Designing a minibinder against a DUF86 domain-containing protein

The target is a DUF86 domain-containing protein from Alphaproteobacteria.

Target sequence: MSSSFPRARFADIIDNAEAIEFYLRGIDRAAFARDRMRKDAVERCLERISEAARRIGPLAAELFPDVDWSAVRGFGNIARHEYERVSADVIWRIATLELPPVTDAARRALSLLPDDPT

Starting binder sequence: MDIEELVKKYFKEAKKAAKELKLSEEEEFILKIEVAVKIAKNEDNAEKYVLEFLAEIKRKVIKENKKENQ

Predicted structure:
């Protein structure tokens, strides 16, 4: 069953996705690949997105079955175990191609869900 | 009607049903979550599926109450 606070968890996805957008503004893949600090920041945001998705649980797929939530829950694994060996290309692809539909779904969730309990 | 207005309309219906059936605040929250799922899955015909769902819940709770009163 889903978290007691699903709106907050979807908001966490949005907040971290927007941070990633800010970190990537105005740079290309080559510049990103050379910027270890920016890469670390993006990876940390992806870890937080994965944790939020895990806490939402099956409700995410019930609301948005076209999003691959199993993949979303895996985004953060890169940061935890193979950080030093992860290709900047993989992180760039997740952040720029795979993440936007997840962010769109999370924004729609805020329109669909009741207020979280107090 | 946009999705936010649709959701607010049927959350009012869910709250009304919860009061009629004397559901707890937690049960009302769960009911609203289920309404949100019905709306998400049936955007073109959300009203039909939401109202049918609420009617089903009312029938189920009324049947449960009759068993307890025997």
């Amino acid at each position: 069953m889903s978290s007691s606070f699903p709106r907050a968890r979807f908001a966490d996805i949005i907040d971290n996705a927007e941070a990633i957008e800010f970190y990537l503004r105005g740079i290309d893949r080559a510049a990103f690949a050379r910027d270890r600090m920016r890469k670390d920041a993006v990876e940390r945001c992806l870890e937080r997105i994965s944790e939020a998705a895990r806490r939402i649980g099956p409700l995410a797929a019930e609301l948005f079955p076209d999003v691959d939530w199993s993949a979303v829950r895996g985004f953060g694994n890169i940061a935890r175990h193979e950080y030093e060996r992860v290709s900047a290309d993989v992180i760039w692809r997740i952040a720029t191609l795979e993440l936007p539909p997840v962010t769109d779904a999370a924004r729609r969730a805020l329109s669909l869900l009741p207020d979280d309990p107090t | 009607m946009d999705i936010e207005e649709l959701v607010k309309k049927y959350f009012k219906e869910a709250k009304k049903a919860a009061k009629e059936l004397k559901l707890s605040e937690e049960e009302e929250f769960i009911l609203k979550i289920e309404v949100a799922v019905k709306i998400a899955k049936n955007e073109d015909n959300a009203e039909k599926y939401v109202l049918e769902f609420l009617a089903e819940i009312k029938r189920k709770v009324i049947k449960e109450n009759k068993k307890e009163n025997q």

Every structure and binding effect described here is predicted by computation, and none is measured in a laboratory.

1. Problem: Is complex formation predicted to be favoured or disfavoured by the binder mutation K32T? Solution: Strongly disfavoured. K32, on the binder's helix 2, rests against target P114, and with threonine there the binder has no reliable placement. The short, branched side chain probably cannot replace lysine's long reach. The starting design remains the current lead.

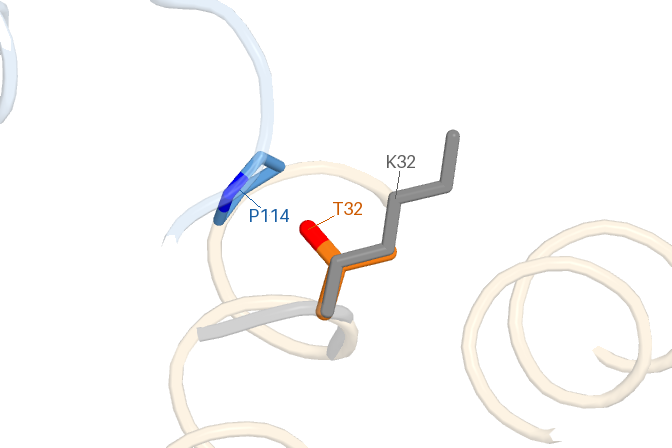
K32T beside target P114, with the old side chain in gray, the new one in orange and the target in blue. Only one of the repeated predictions is pictured each time, with dashes for its possible hydrogen bonds; the text follows the consensus of the predictions, so the two can differ.

2. Problem: Is the interaction likely to be reinforced by I3Y with I33V? Solution: No, it is likely undermined. Position 3 on helix 1 meets target L112 as either residue. On helix 2, V33 keeps isoleucine's contacts with target L59 and P114 and adds L113. These contacts do not explain the decline, and neither mutation is kept.

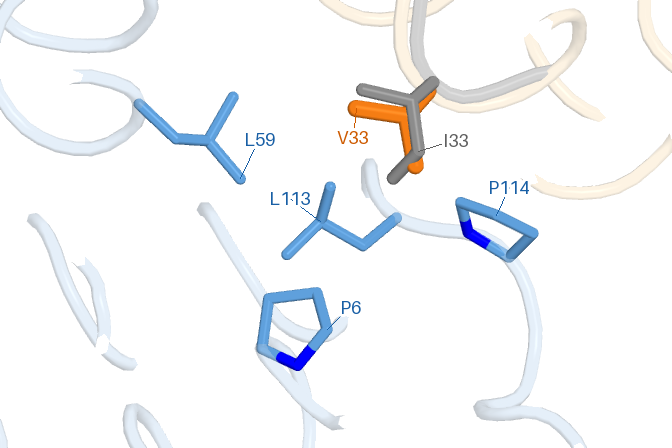
I33V among target P6, L59, L113 and P114.

3. Problem: What is the computed binding verdict on K15E? Solution: Favourable, with stronger binding predicted. Neither residue at this helix 1 position holds a lasting contact with the target. Reversing the charge may ease repulsion within a lysine-rich helix. K15E joins the current lead.

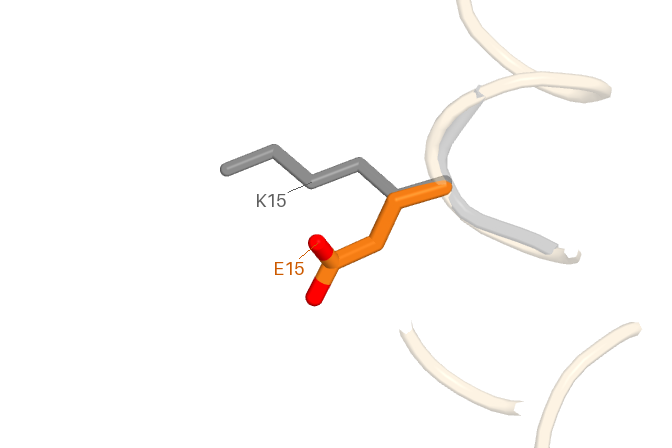
K15E, with no target residue near enough to show.

4. Problem: Would A36I with K41E be a predicted gain or loss for binding? Solution: A large loss. On helix 2, A36 grazes target L63, L112 and L113, while K41 brushes target E62. The mutant finds no dependable binding position and is dropped. Isoleucine may crowd the leucines, or glutamate may repel E62, but the effects cannot be separated.

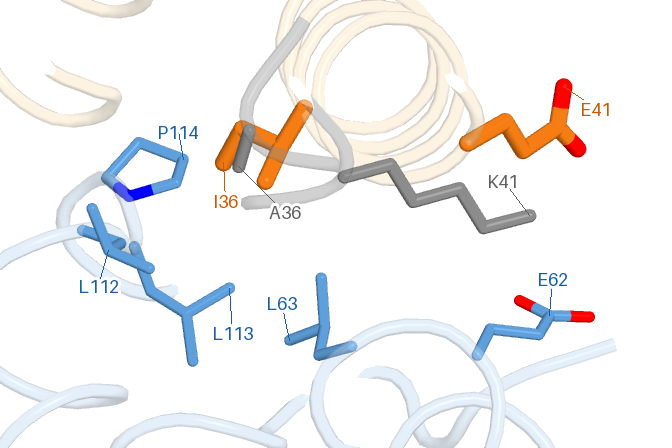
A36I and K41E with target E62, L63, L112, L113 and P114.

5. Problem: Does modelled binding survive K32S intact? Solution: No, it weakens sharply. The binder's lysine lies against target P114, whereas serine leaves the complex poorly defined. Serine is unbranched, so branching alone is unlikely to explain the threonine result. K32 stays.

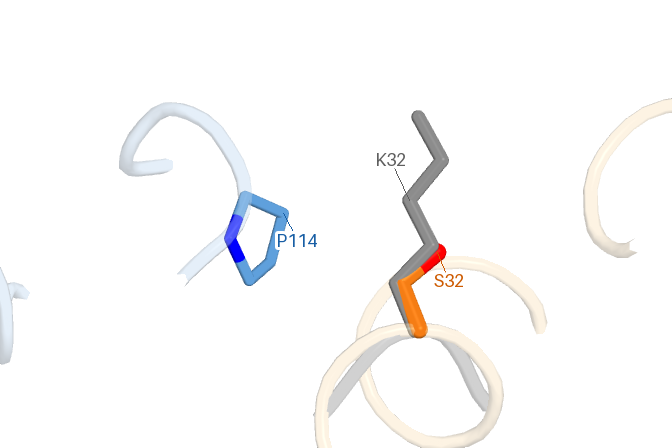
K32S beside target P114.

6. Problem: Is complex formation expected to be favoured or disfavoured by K32D? Solution: Heavily disfavoured. A short acid replaces the lysine that meets target P114, and again no convincing arrangement emerges. Lost length and lost positive charge are both plausible causes. The current lead stands.

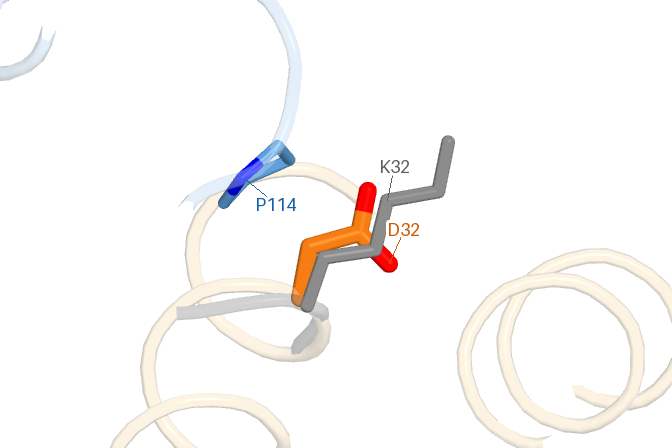
K32D near target P114, with the mutant overlaid on the earlier design's pose.

7. Problem: Is F11V likely to reinforce the interaction? Solution: No, it likely undermines it severely. F11 on helix 1 covers target L113 and P114, and the valine mutant cannot be placed with confidence. Valine is also hydrophobic, so the ring's size and flat face probably matter. F11 is retained.

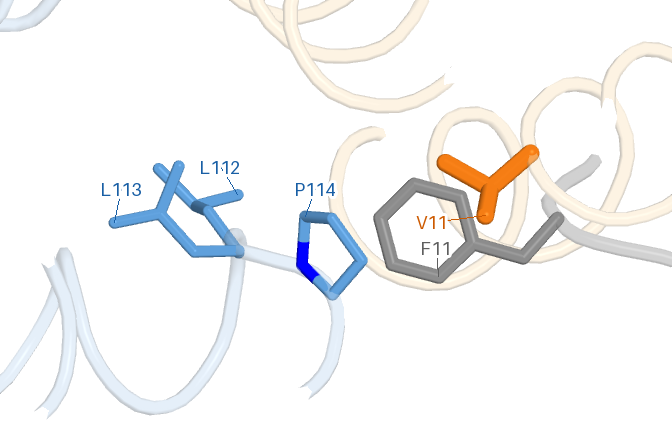
F11V with target L112, L113 and P114.

8. Problem: What is the predicted verdict on I30Q? Solution: Favourable, with tighter binding expected. This helix 2 position makes no persistent target contact before or after, so contacts do not account for the gain. A polar amide may simply suit its surroundings better. The current lead takes on I30Q.

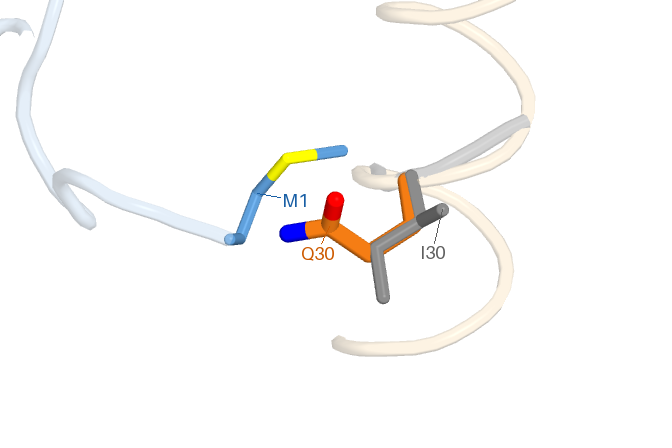
I30Q with target M1.

9. Problem: Would E4Y with V37M be a gain or a loss for modelled binding? Solution: A large loss. In the current lead, E4 on helix 1 meets target S111, and V37 on helix 2 sits against target E62 and L63. The mutant docks differently, with Y4 at target H81 and M37 at target R93, I94 and E98. Either larger side chain might fit the original site poorly, and both are discarded.

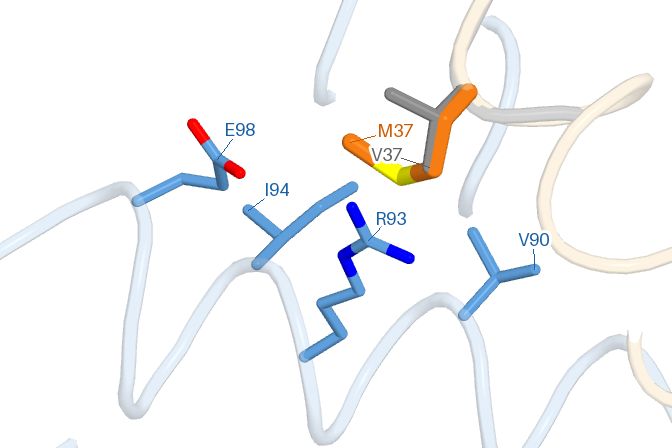
V37M with target V90, R93, I94 and E98, the old binder overlaid on the new pose.

10. Problem: Does predicted binding survive F29N with K41I intact? Solution: No, it weakens greatly. F29 on helix 2 nestles among target P6, P114 and P117, while N29 has no consistent partner. The binder shifts, and position 41 trades a glancing contact with target E62 for target A71, F75 and I94. Aromatic rings stack well on prolines, so losing one is a plausible cause, though K41I may contribute. Neither is kept.

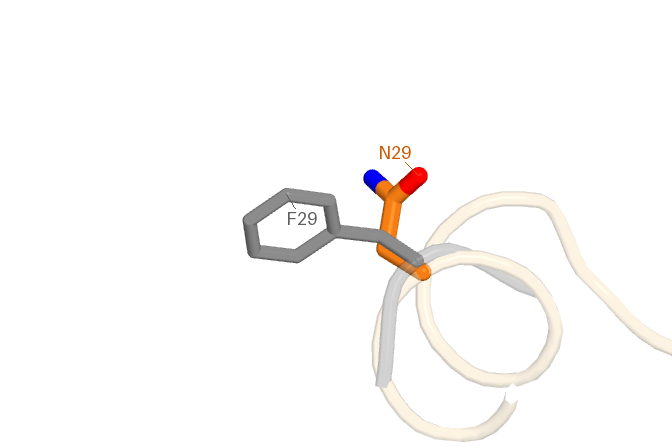
F29N, with the old binder overlaid on the new pose and no target residue near enough to show.

11. Problem: Do the predictions favour or disfavour complex formation after E4K with A40M? Solution: They strongly disfavour it. K4 still meets target S111. On helix 2, A40 touches both target L63 and L112, but M40 keeps only L112, which binder F11 now also reaches. Methionine may be too bulky here, although the charge reversal could matter too. The current lead is unchanged.

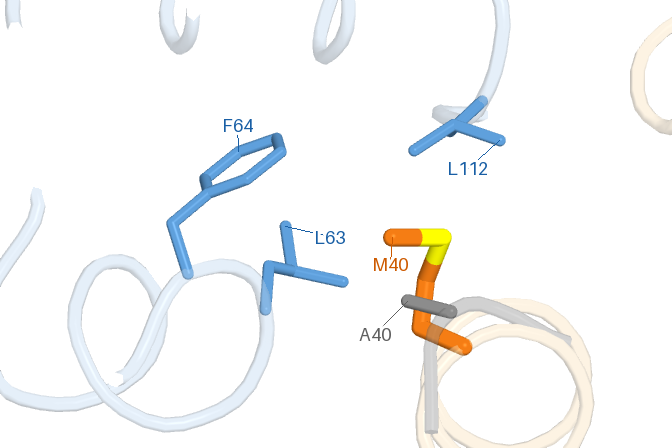
A40M with target L63, F64 and L112.

12. Problem: Would K9I with E34R be an expected gain or loss for binding? Solution: A gain. Position 9 on helix 1 stays out of regular contact with the target. On helix 2, E34 has no steady partner, whereas R34 forms a salt bridge with target E62. Binder I39 also picks up target L112. The new charge pair is an appealing explanation, but E34R is not tested alone. Both mutations carry forward.

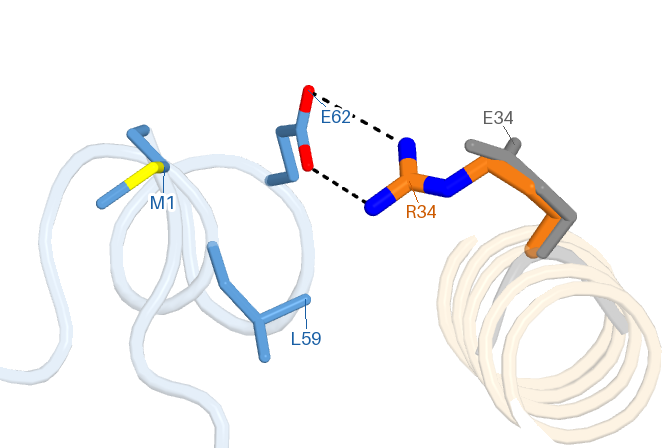
E34R with target M1, L59 and E62.

13. Problem: Does computed binding survive E4M with A36F intact? Solution: No, it falls steeply. Binder E4 lightly touches target S111, and A36 skims target L63, L112 and L113. The mutant has no trustworthy placement and is set aside. As with A36I, crowding at position 36 is plausible, but a second mutation again clouds the cause.

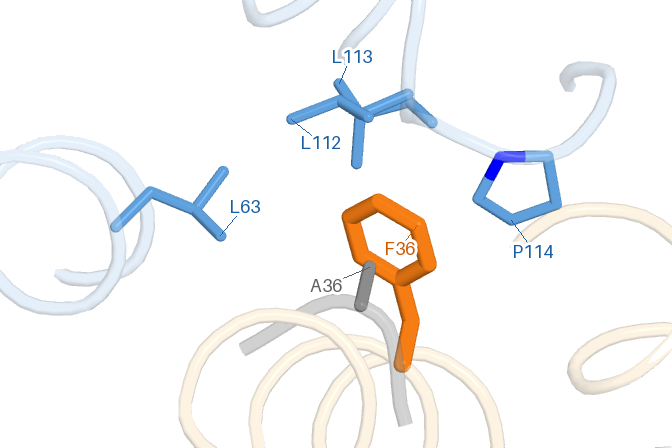
A36F with target L63, L112, L113 and P114.

14. Problem: Is modelled complex formation favoured or disfavoured by V7Y? Solution: Strongly disfavoured. This helix 1 position contacts target L112 either way, but binder V37 loses target L63 and binder I39 loses target L112. The larger ring may prop helix 2 away from the surface. V7 stays.

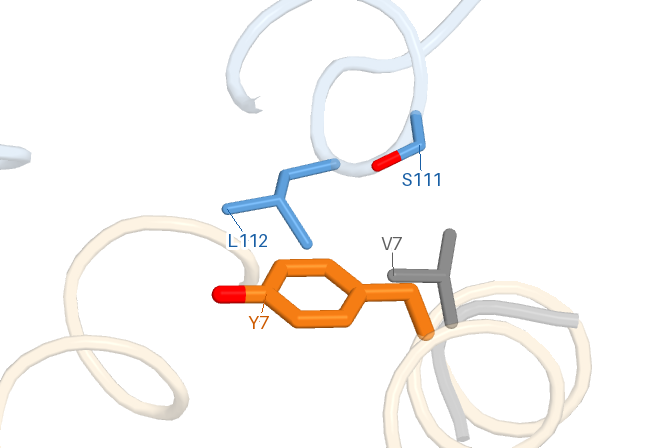
V7Y with target S111 and L112.

15. Problem: Is the interaction likely to be reinforced by Y10H with I57V? Solution: Yes, reinforcement is predicted. Neither position 10 on helix 1 nor position 57 on helix 3 engages the target consistently, before or after, and binder I39 loses its contact with target L112. The contacts leave the gain unexplained. Both mutations enter the current lead.

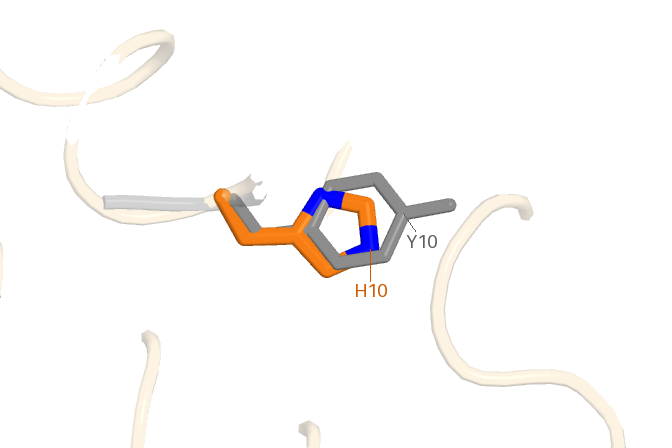
Y10H, with no target residue close enough to draw.

16. Problem: What is the computed verdict on A36S? Solution: Unfavourable, with weaker binding predicted. Alanine only brushes target L63, L112 and L113, while serine hydrogen-bonds to the L112 backbone and presses against L113. Burying a hydroxyl among leucines may cost more than the bond repays. A36 is retained.

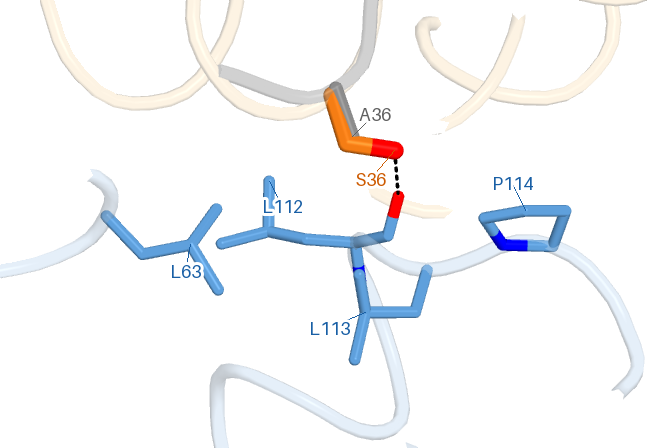
A36S with target L63, L112, L113 and P114.

17. Problem: Would K32H be a predicted gain or loss for binding? Solution: A large loss. With histidine replacing the lysine beside target P114, the binder's position becomes uncertain. Like threonine, serine and aspartate, histidine lacks both a long flexible chain and a dependable positive charge, and either feature may be needed. K32 stays.

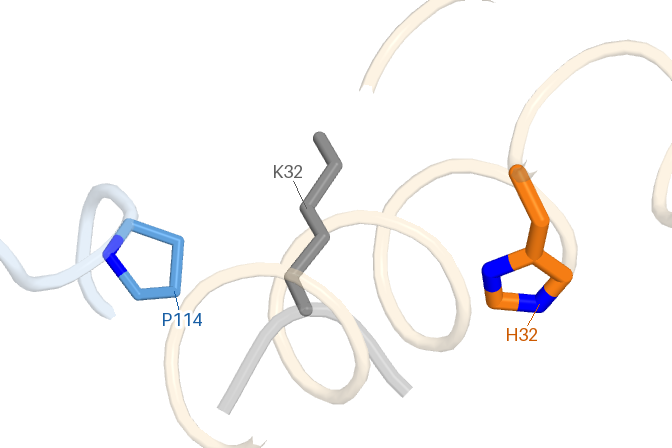
K32H beside target P114.

18. Problem: Is binding expected to survive D2T with E43P intact? Solution: No, it is expected to weaken greatly. Both are loop positions, and position 2 has no stable target contact in either form. P43 loses the salt bridge from E43 to target R108. Binder I3 and V7 also leave target L112, and F29 leaves target D116. Binder E25 gains contact with target P117 and hydrogen bonds to target T118, apparently too little compensation. The lost bridge or proline's rigidity may be responsible, though D2T cannot be excluded. Both are dropped.

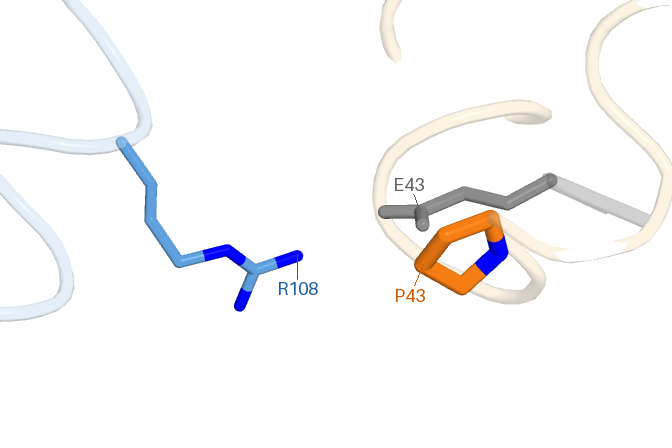
E43P with target R108.

19. Problem: Is complex formation predicted to be favoured or disfavoured by E27Q with A36S? Solution: Strongly disfavoured. S36 again replaces alanine's light contacts with a hydrogen bond to the target L112 backbone and firmer contact with L113, and binder F29 loses target D116. Position 27 on helix 2 has no lasting target contact either way. The drop exceeds that of A36S alone, suggesting that E27Q adds an indirect cost in this pairing. Neither is kept.

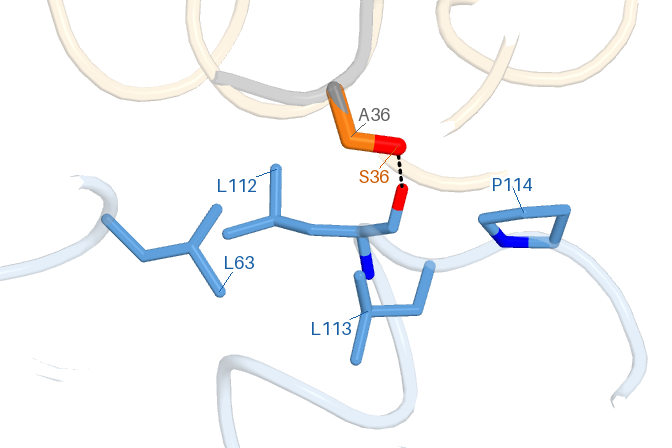
A36S in the double mutant, with target L63, L112, L113 and P114.

The best design overall is mutant 15, which carries K9I, Y10H, K15E, I30Q, E34R and I57V and is predicted to bind far better than the start, with a confidently modelled interface.

Final binder sequence: MDIEELVKIHFKEAEKAAKELKLSEEEEFQLKIRVAVKIAKNEDNAEKYVLEFLAEVKRKVIKENKKENQ

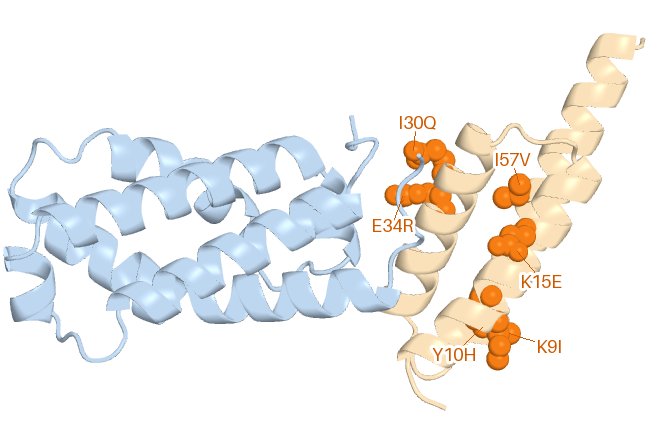
The final complex, with the target in pale blue, the binder in pale orange and side chains that differ from the start as orange spheres.

The predictions favour a binder that fits nonpolar side chains closely around the target's leucines and prolines. On helix 1, that means aliphatic I3 and V7 against target L112 and aromatic F11 over target L113 and P114. On helix 2, it means aromatic F29 among the target prolines, long K32 at target P114, I33 at target L59 and P114, and compact A36, V37 and A40 near target L63. Polar contacts complete the site: binder E4 hydrogen-bonds to target S111, while R34 and E43 pair with target E62 and R108 respectively.

The predictions disfavour replacing K32, shrinking F11, enlarging V7 or putting a hydroxyl at position 36. Paired mutations suggest, less firmly, avoiding extra bulk at 36, 37 and 40 and preserving F29 and E43. Several predicted gains arise at positions without steady target contact, so these deserve exploring while the central contacts are kept.